User: A loop glycine, with no side chain to shield its backbone, sits in the site on this LuxR family transcriptional regulator from an Isorropodon fossajaponicum symbiont.

Target: MLFCVLLQSILFWHEIVINSRYTQDLQQDLQQANKDKKTYSKQIKIFKNELFKVLEIQFKEWSLSKSEQEVALLLLLKGLSLEEISQIRGTKEKTIRQQQASTIYQKSNLKGRHELSAYFAVKSLF

Starting antibody Fv: VH: QVQLQQSAAELARPGASVKMSCKASGYDFTRSRMHWIKQRPGQGLEWIGYILPLIDLTEYNQKFRDKTTLTADKSSSTAYMQLSSLTSEDSAVYYCARLHGYPSGFDYWGQGTLVTVSA VL: QAVVTQESALTTSPGETVTLTCRSSTGAVTEKNYPNWVQEKPDHLFTGLIGGTSDRFPGVPARFSGSLIGDKAALTITGAQTEDEAIYFCALVYDVDPVFGGGTKLTVL

Here is the predicted structure of the unmutated complex.
Amino acid sequence: MLFCVLLQSILFWHEIVINSRYTQDLQQDLQQANKDKKTYSKQIKIFKNELFKVLEIQFKEWSLSKSEQEVALLLLLKGLSLEEISQIRGTKEKTIRQQQASTIYQKSNLKGRHELSAYFAVKSLF
Amino acid sequence: QVQLQQSAAELARPGASVKMSCKASGYDFTRSRMHWIKQRPGQGLEWIGYILPLIDLTEYNQKFRDKTTLTADKSSSTAYMQLSSLTSEDSAVYYCARLHGYPSGFDYWGQGTLVTVSA
Amino acid sequence: QAVVTQESALTTSPGETVTLTCRSSTGAVTEKNYPNWVQEKPDHLFTGLIGGTSDRFPGVPARFSGSLIGDKAALTITGAQTEDEAIYFCALVYDVDPVFGGGTKLTVL
């Protein structure tokens, strides 16, 4: 219980700092992109593709089905509620929470969404 | 009011590439999966793959993985499919279709883009 | 490697009830396959009819209904009309991959 509260506080502070830096970096990137818009777009796309490869490898090591992999990716995304994931997936929120998310945590041996996000440290990229 | 408007028919030679578009309107383009389906005369419907534009997540039918590239432009609500290394087997009508989140199914379809590959 | 099988053709008359079926090679069709039905009319006009086994999309006439019957998904047209002459595809989702059936040509005479 105490470790979960401390971990949540650290994750919130880390997220706030990363989000602030991301906004400033994006503004600077937009200023430079007036000169080289295609190069920045290609670099971001390359980083996204490599991240997806790393995530796919780990999800396969956890023996996640493709459906479970999609749920895991949506759980990692910043700001998505289970209701929003339900709407994107076409799956009832209860099924997401009680079956698919629980199975992901069981197969990964992680305790919940916070540990999943911390394991990859990827929430700020999306 | 949901509409999926596809680009015009393509005529191409073997070995070339074509890139077609599917412009979406009337819904949140980024949070719905956009699927691509191939129809050859007498062959029925063949699923190619999908893209979820929110995170640029793609999934491909293994048959098409080396043939097809799916992309999306969120600012214009447009999905794209590129077919490479064209052969006569690629001559078909290609559809984009939205997978509705709930109830789950293909509710809206584009009008199709005819691709003809000839020497 | 799943194969989705539909009747190749069915004939009915106006006012009659007709049922189209959709079978999976892997076993019984369940709601986890998200059975859905699509109508193709002439000139490649595709329209979604049923999603999530039994739920009509907005604007679809009430004569169209979807269900699970035994091990198969089914589309029932109660009181068929001449404009219902079309090709009907079912799709079953396996994990995230939809697989279309071969389509049923419905003739209304």

How should I read the answers?

Model: Every structure and binding outcome here is computed, and none comes from an assay. H: and L: mark heavy- and light-chain residues, numbered sequentially along each chain; target residues have no prefix. Each mutant is built on, and compared with, the incumbent, the best design so far.

User: H:R31 forms a salt bridge with E84 and rests on I88, while H:I55 touches L77. Does H:R31M/H:I55V make the binder less effective?

Model: Yes, less effective by prediction. The mutant cannot be placed with confidence. Losing a charge pair and shortening a hydrophobic side chain could each contribute.

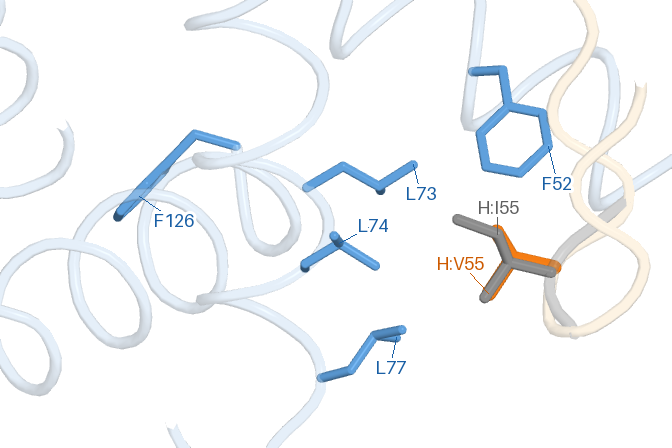
H:I55V near target L73, L74 and L77, with the old side chain gray, the new one orange and target residues blue. Throughout, dashed lines are the polar contacts of just the one model drawn; the text follows the consensus of the predictions, so the two can differ.

User: In CDR-H3, H:H100 has no stable contact and H:S104 grazes the loop glycine, G90. How does H:H100G/H:S104Y look?

Model: Promising: predicted binding improves, and this becomes the incumbent. H:Y104 lies against G90, their backbones hydrogen bonded, while H:G100 skims Q87 and G90. L:Y34 trades its hydrogen bond to T91 for packing. The glycine may make room for the ring, but neither mutation can be credited alone.

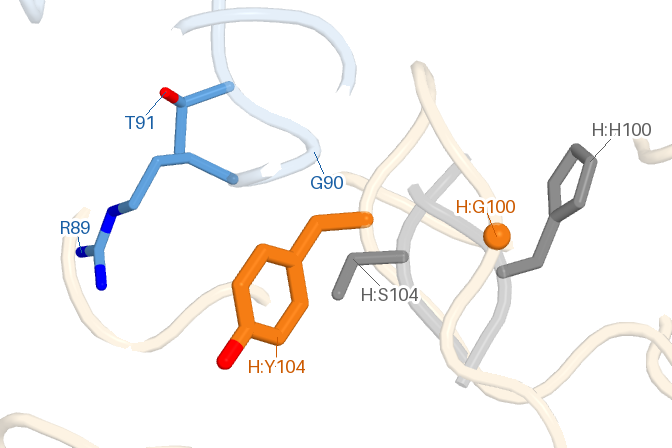
H:S104Y and H:H100G beside target R89, G90 and T91.

User: L:D95 in CDR-L3 hydrogen bonds to S65 and the backbone of K66 and S67. Does L:D95V give better affinity?

Model: No, far poorer predicted affinity, with no reliable pose. Aspartate probably caps the exposed backbone amides at the start of this helix, which valine's side chain cannot do.

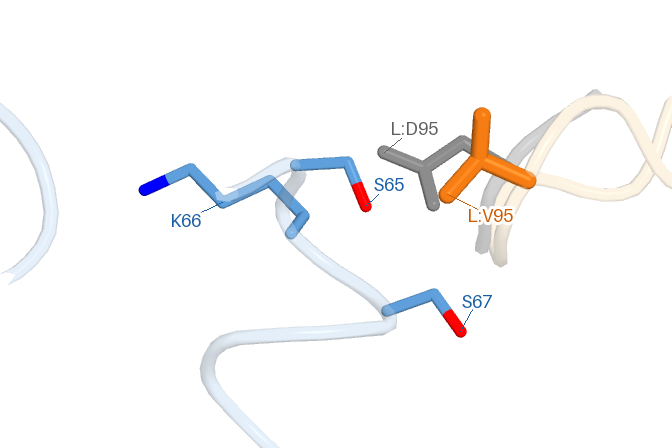
L:D95V laid onto the earlier design's pose, beside target S65, K66 and S67.

User: H:Y102 rests against T91 and K92. Would H:Y102N bind weaker or stronger?

Model: Probably neither; the prediction is roughly equal, so the incumbent stays. Asparagine only brushes Q87 and G90, suggesting that the ring's packing adds little here.

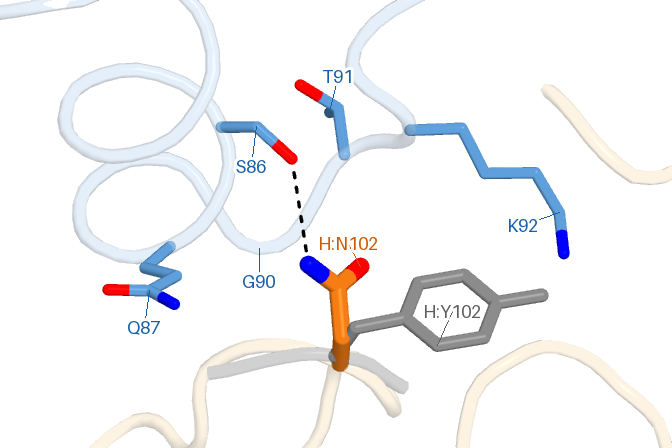
H:Y102N near target Q87, G90, T91 and K92.

User: H:R33 in CDR-H1 pairs with E70 and hydrogen bonds to the backbone of R89, close to that arginine's positive charge. With H:R33Y, would the binder hold on more firmly?

Model: Yes, more firmly in the model, and the mutation is kept. Tyrosine hydrogen bonds to E70 and R89 and packs against I88 and R89; H:Y50 also settles against E70. A neutral, polar ring likely suits these opposite charges because it engages both and repels neither.

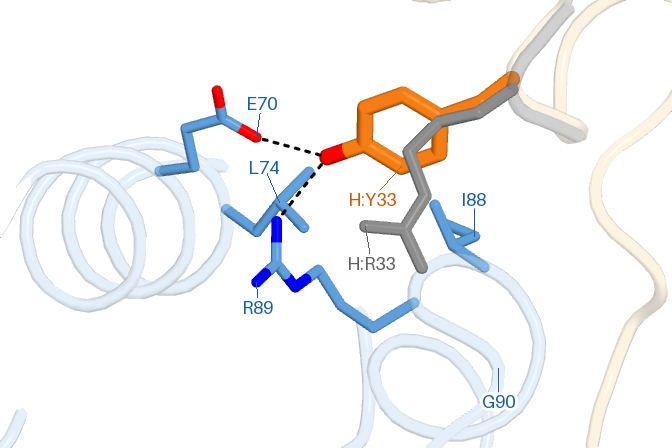
H:R33Y among target E70, I88 and R89.

User: H:Y104 has its backbone hydrogen bond with G90. Does H:Y104F weaken the interaction?

Model: Yes, the predicted interaction weakens greatly. Phenylalanine touches R89 and G90, but the backbone bond disappears, as does the packing of H:Y102 on T91 and K92 and of L:Y34 on T91. Removing the hydroxyl may shift the loop in this background, though no target contact of that group explains it.

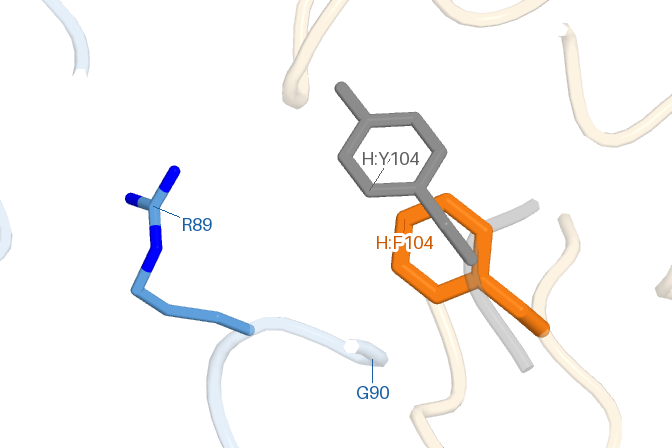
H:Y104F beside target R89 and G90.

User: H:L99 grazes R89, and L:A28 in CDR-L1 makes no lasting contact. Does H:L99I/L:A28P make the binder less effective?

Model: No, it is predicted to be more effective, and both mutations carry forward. Neither new residue touches the target steadily, yet H:L54 gains packing on L77 and H:Y104 on G90. The effect is presumably indirect, perhaps through loop shape.

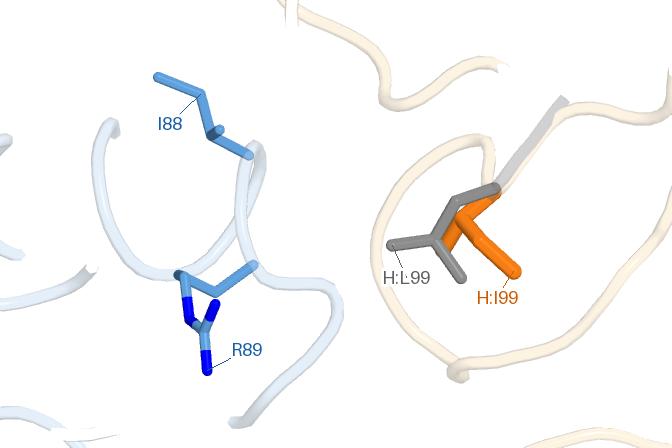
H:L99I near target I88 and R89.

User: H:D56 in CDR-H2 forms a salt bridge with K48, and H:Y102 covers G90, T91 and K92. How does H:D56N/H:Y102H look?

Model: Poor; modelled binding deteriorates. H:N56 loses touch with the target, while H:H102 contacts S86, T91 and K92. Since position 102 tolerated asparagine earlier, the lost salt bridge is the likelier cause, though it is not isolated.

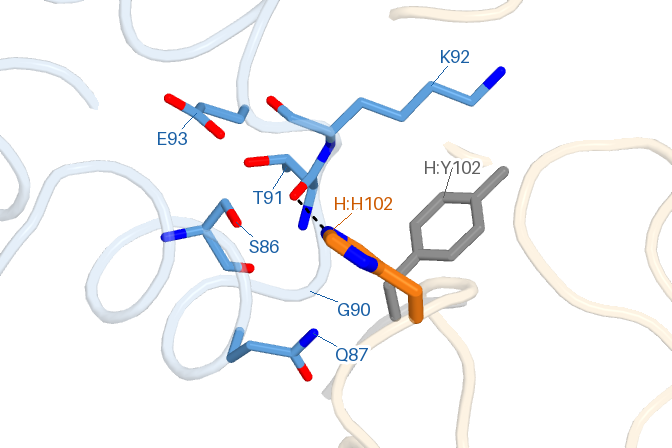
H:Y102H near target S86, T91 and K92.

User: H:L52 leans on I88, and H:Y104 packs and bonds with G90. Does H:L52P/H:Y104K give better affinity?

Model: No, much poorer computed affinity. Proline makes no stable contact, and H:I55 leaves L77. Lysine gives up the G90 backbone bond for a hydrogen bond to R89's backbone, bringing like charges together. Repulsion and a distorted CDR-H2 are both plausible causes.

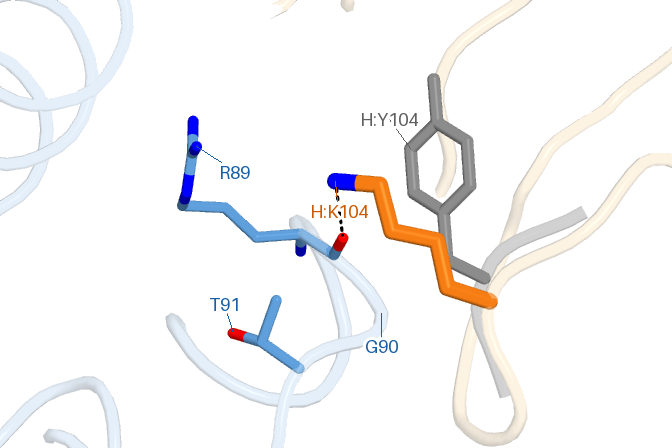
H:Y104K beside target R89, G90 and T91.

User: H:Y33 engages E70, I88 and R89, while H:L54 touches L77. Would H:Y33Q/H:L54T bind weaker or stronger?

Model: Weaker, the prediction says. Glutamine bonds to the backbone of I88 and R89 but loses E70, and threonine contacts I88 instead of L77. Both substitutions shed hydrophobic surface, so either may be responsible.

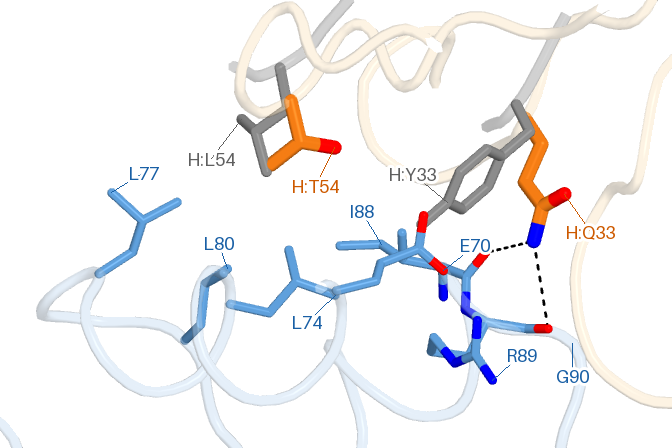
H:Y33Q and H:L54T among target E70, L77, I88 and R89.

User: Given H:L52's contact with I88, would H:L52W hold the target more firmly?

Model: No, far less firmly in the model. Tryptophan reaches L74, L77 and I88, but H:R31 loses I88, H:L54 loses L77 and H:Y33 loses its hydrogen bond to R89. The bulky ring seems to crowd out its neighbors.

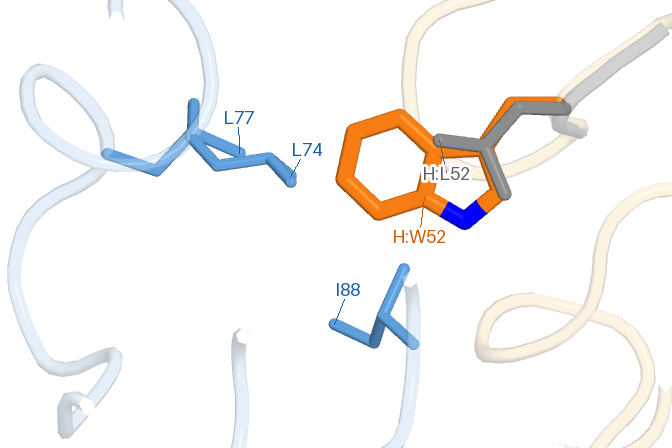
H:L52W against target L74, L77 and I88.

User: H:Y104 sits on G90, and L:Y34 on T91. Does H:Y104F/L:Y34S weaken the interaction?

Model: No, the predicted interaction is essentially unaffected, and the incumbent stands. Serine lets go of T91, but this time phenylalanine keeps both the G90 packing and the backbone bond. The hydroxyl is therefore not always needed; either L:Y34S or the inherited H:L99I/L:A28P may explain the difference.

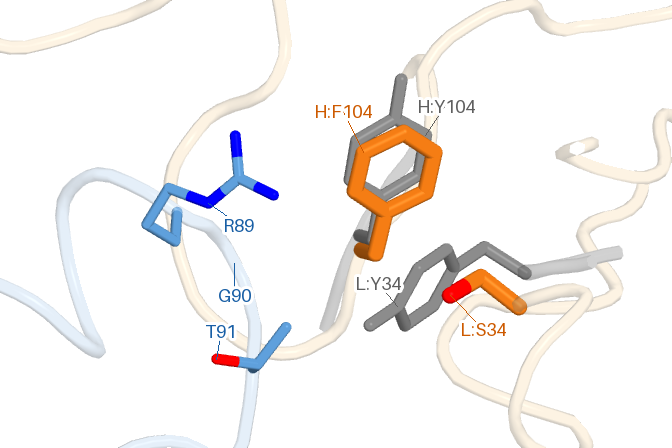
H:Y104F and L:Y34S near target R89, G90 and T91.

User: H:P103 skims G90, and L:V96 packs against K66 and S67. Does H:P103K/L:V96W make the binder less effective?

Model: Yes, much less effective by prediction. Lysine still only skims G90, while tryptophan contacts S67, R89 and T91. L:D97 gains a salt bridge with K66, but H:Y102 loses G90, T91 and K92. Added bulk or the loss of proline's rigidity may displace CDR-H3.

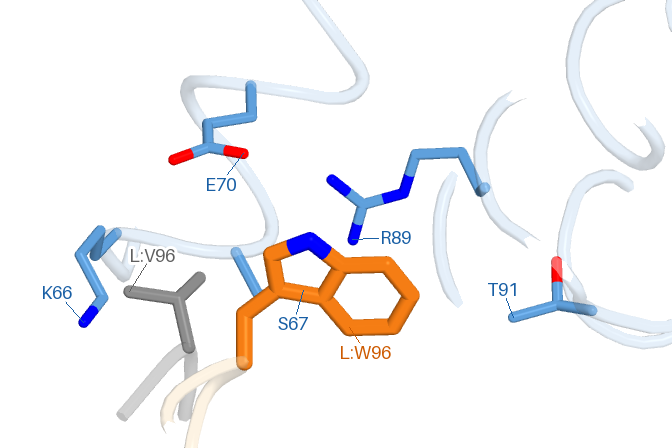
L:V96W among target K66, S67, R89 and T91.

User: H:I55 covers L73 and L77, and H:Y102 spans G90 to K92. How does H:I55G/H:Y102W look?

Model: Poor; computed binding deteriorates. Tryptophan keeps tyrosine's contacts, but glycine merely grazes F52, and H:L57 comes off E70. Uncovering the two leucines is the likelier cost, though the mutations are not separated.

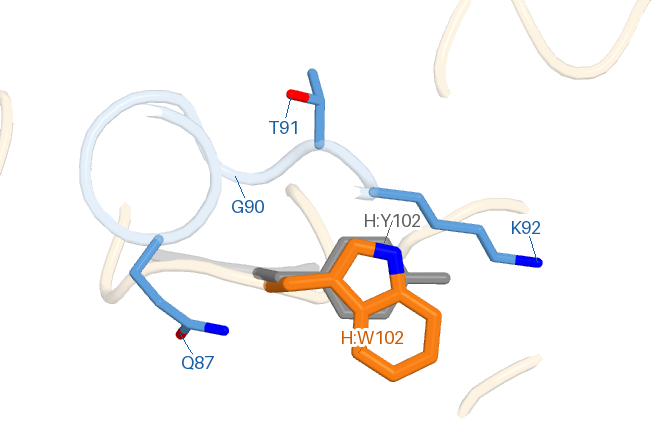
H:Y102W beside target G90, T91 and K92.

User: Which design comes out best, and what does this target want?

Model: The best carries H:R33Y/H:L99I/H:H100G/H:S104Y/L:A28P. It is predicted to bind far better than the start, with a confidently modelled interface.

Final design: VH: QVQLQQSAAELARPGASVKMSCKASGYDFTRSYMHWIKQRPGQGLEWIGYILPLIDLTEYNQKFRDKTTLTADKSSSTAYMQLSSLTSEDSAVYYCARIGGYPYGFDYWGQGTLVTVSA VL: QAVVTQESALTTSPGETVTLTCRSSTGPVTEKNYPNWVQEKPDHLFTGLIGGTSDRFPGVPARFSGSLIGDKAALTITGAQTEDEAIYFCALVYDVDPVFGGGTKLTVL

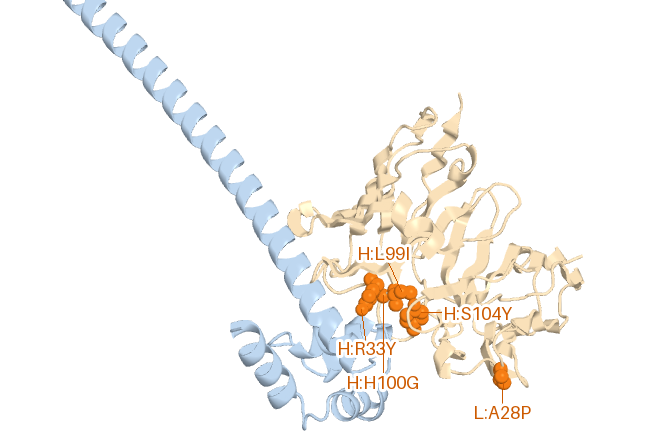
The final complex, with the target pale blue, the binder pale orange and side chains that differ from the start as orange spheres.

The predictions favor aspartate at L:95 against the K66 and S67 backbone, tyrosine at H:33 between E70 and R89, and an aromatic ring at H:104, most reliably tyrosine, with the backbone bonded to G90. Medium aliphatic side chains at H:52, H:54, H:55 and H:57 suit the patch formed by L73, L77 and I88. Around it, the best design keeps salt bridges from H:R31 to E84, H:D56 to K48 and H:E59 to K66, though none is tested alone. H:102 appears more forgiving.

The predictions disfavor a hydrophobic replacement at L:95 and tryptophan at H:52. Less certainly, since these mutations come in pairs, they argue against positive charge near R89, bulk at L:96, and trimming the hydrophobic side chains of CDR-H2.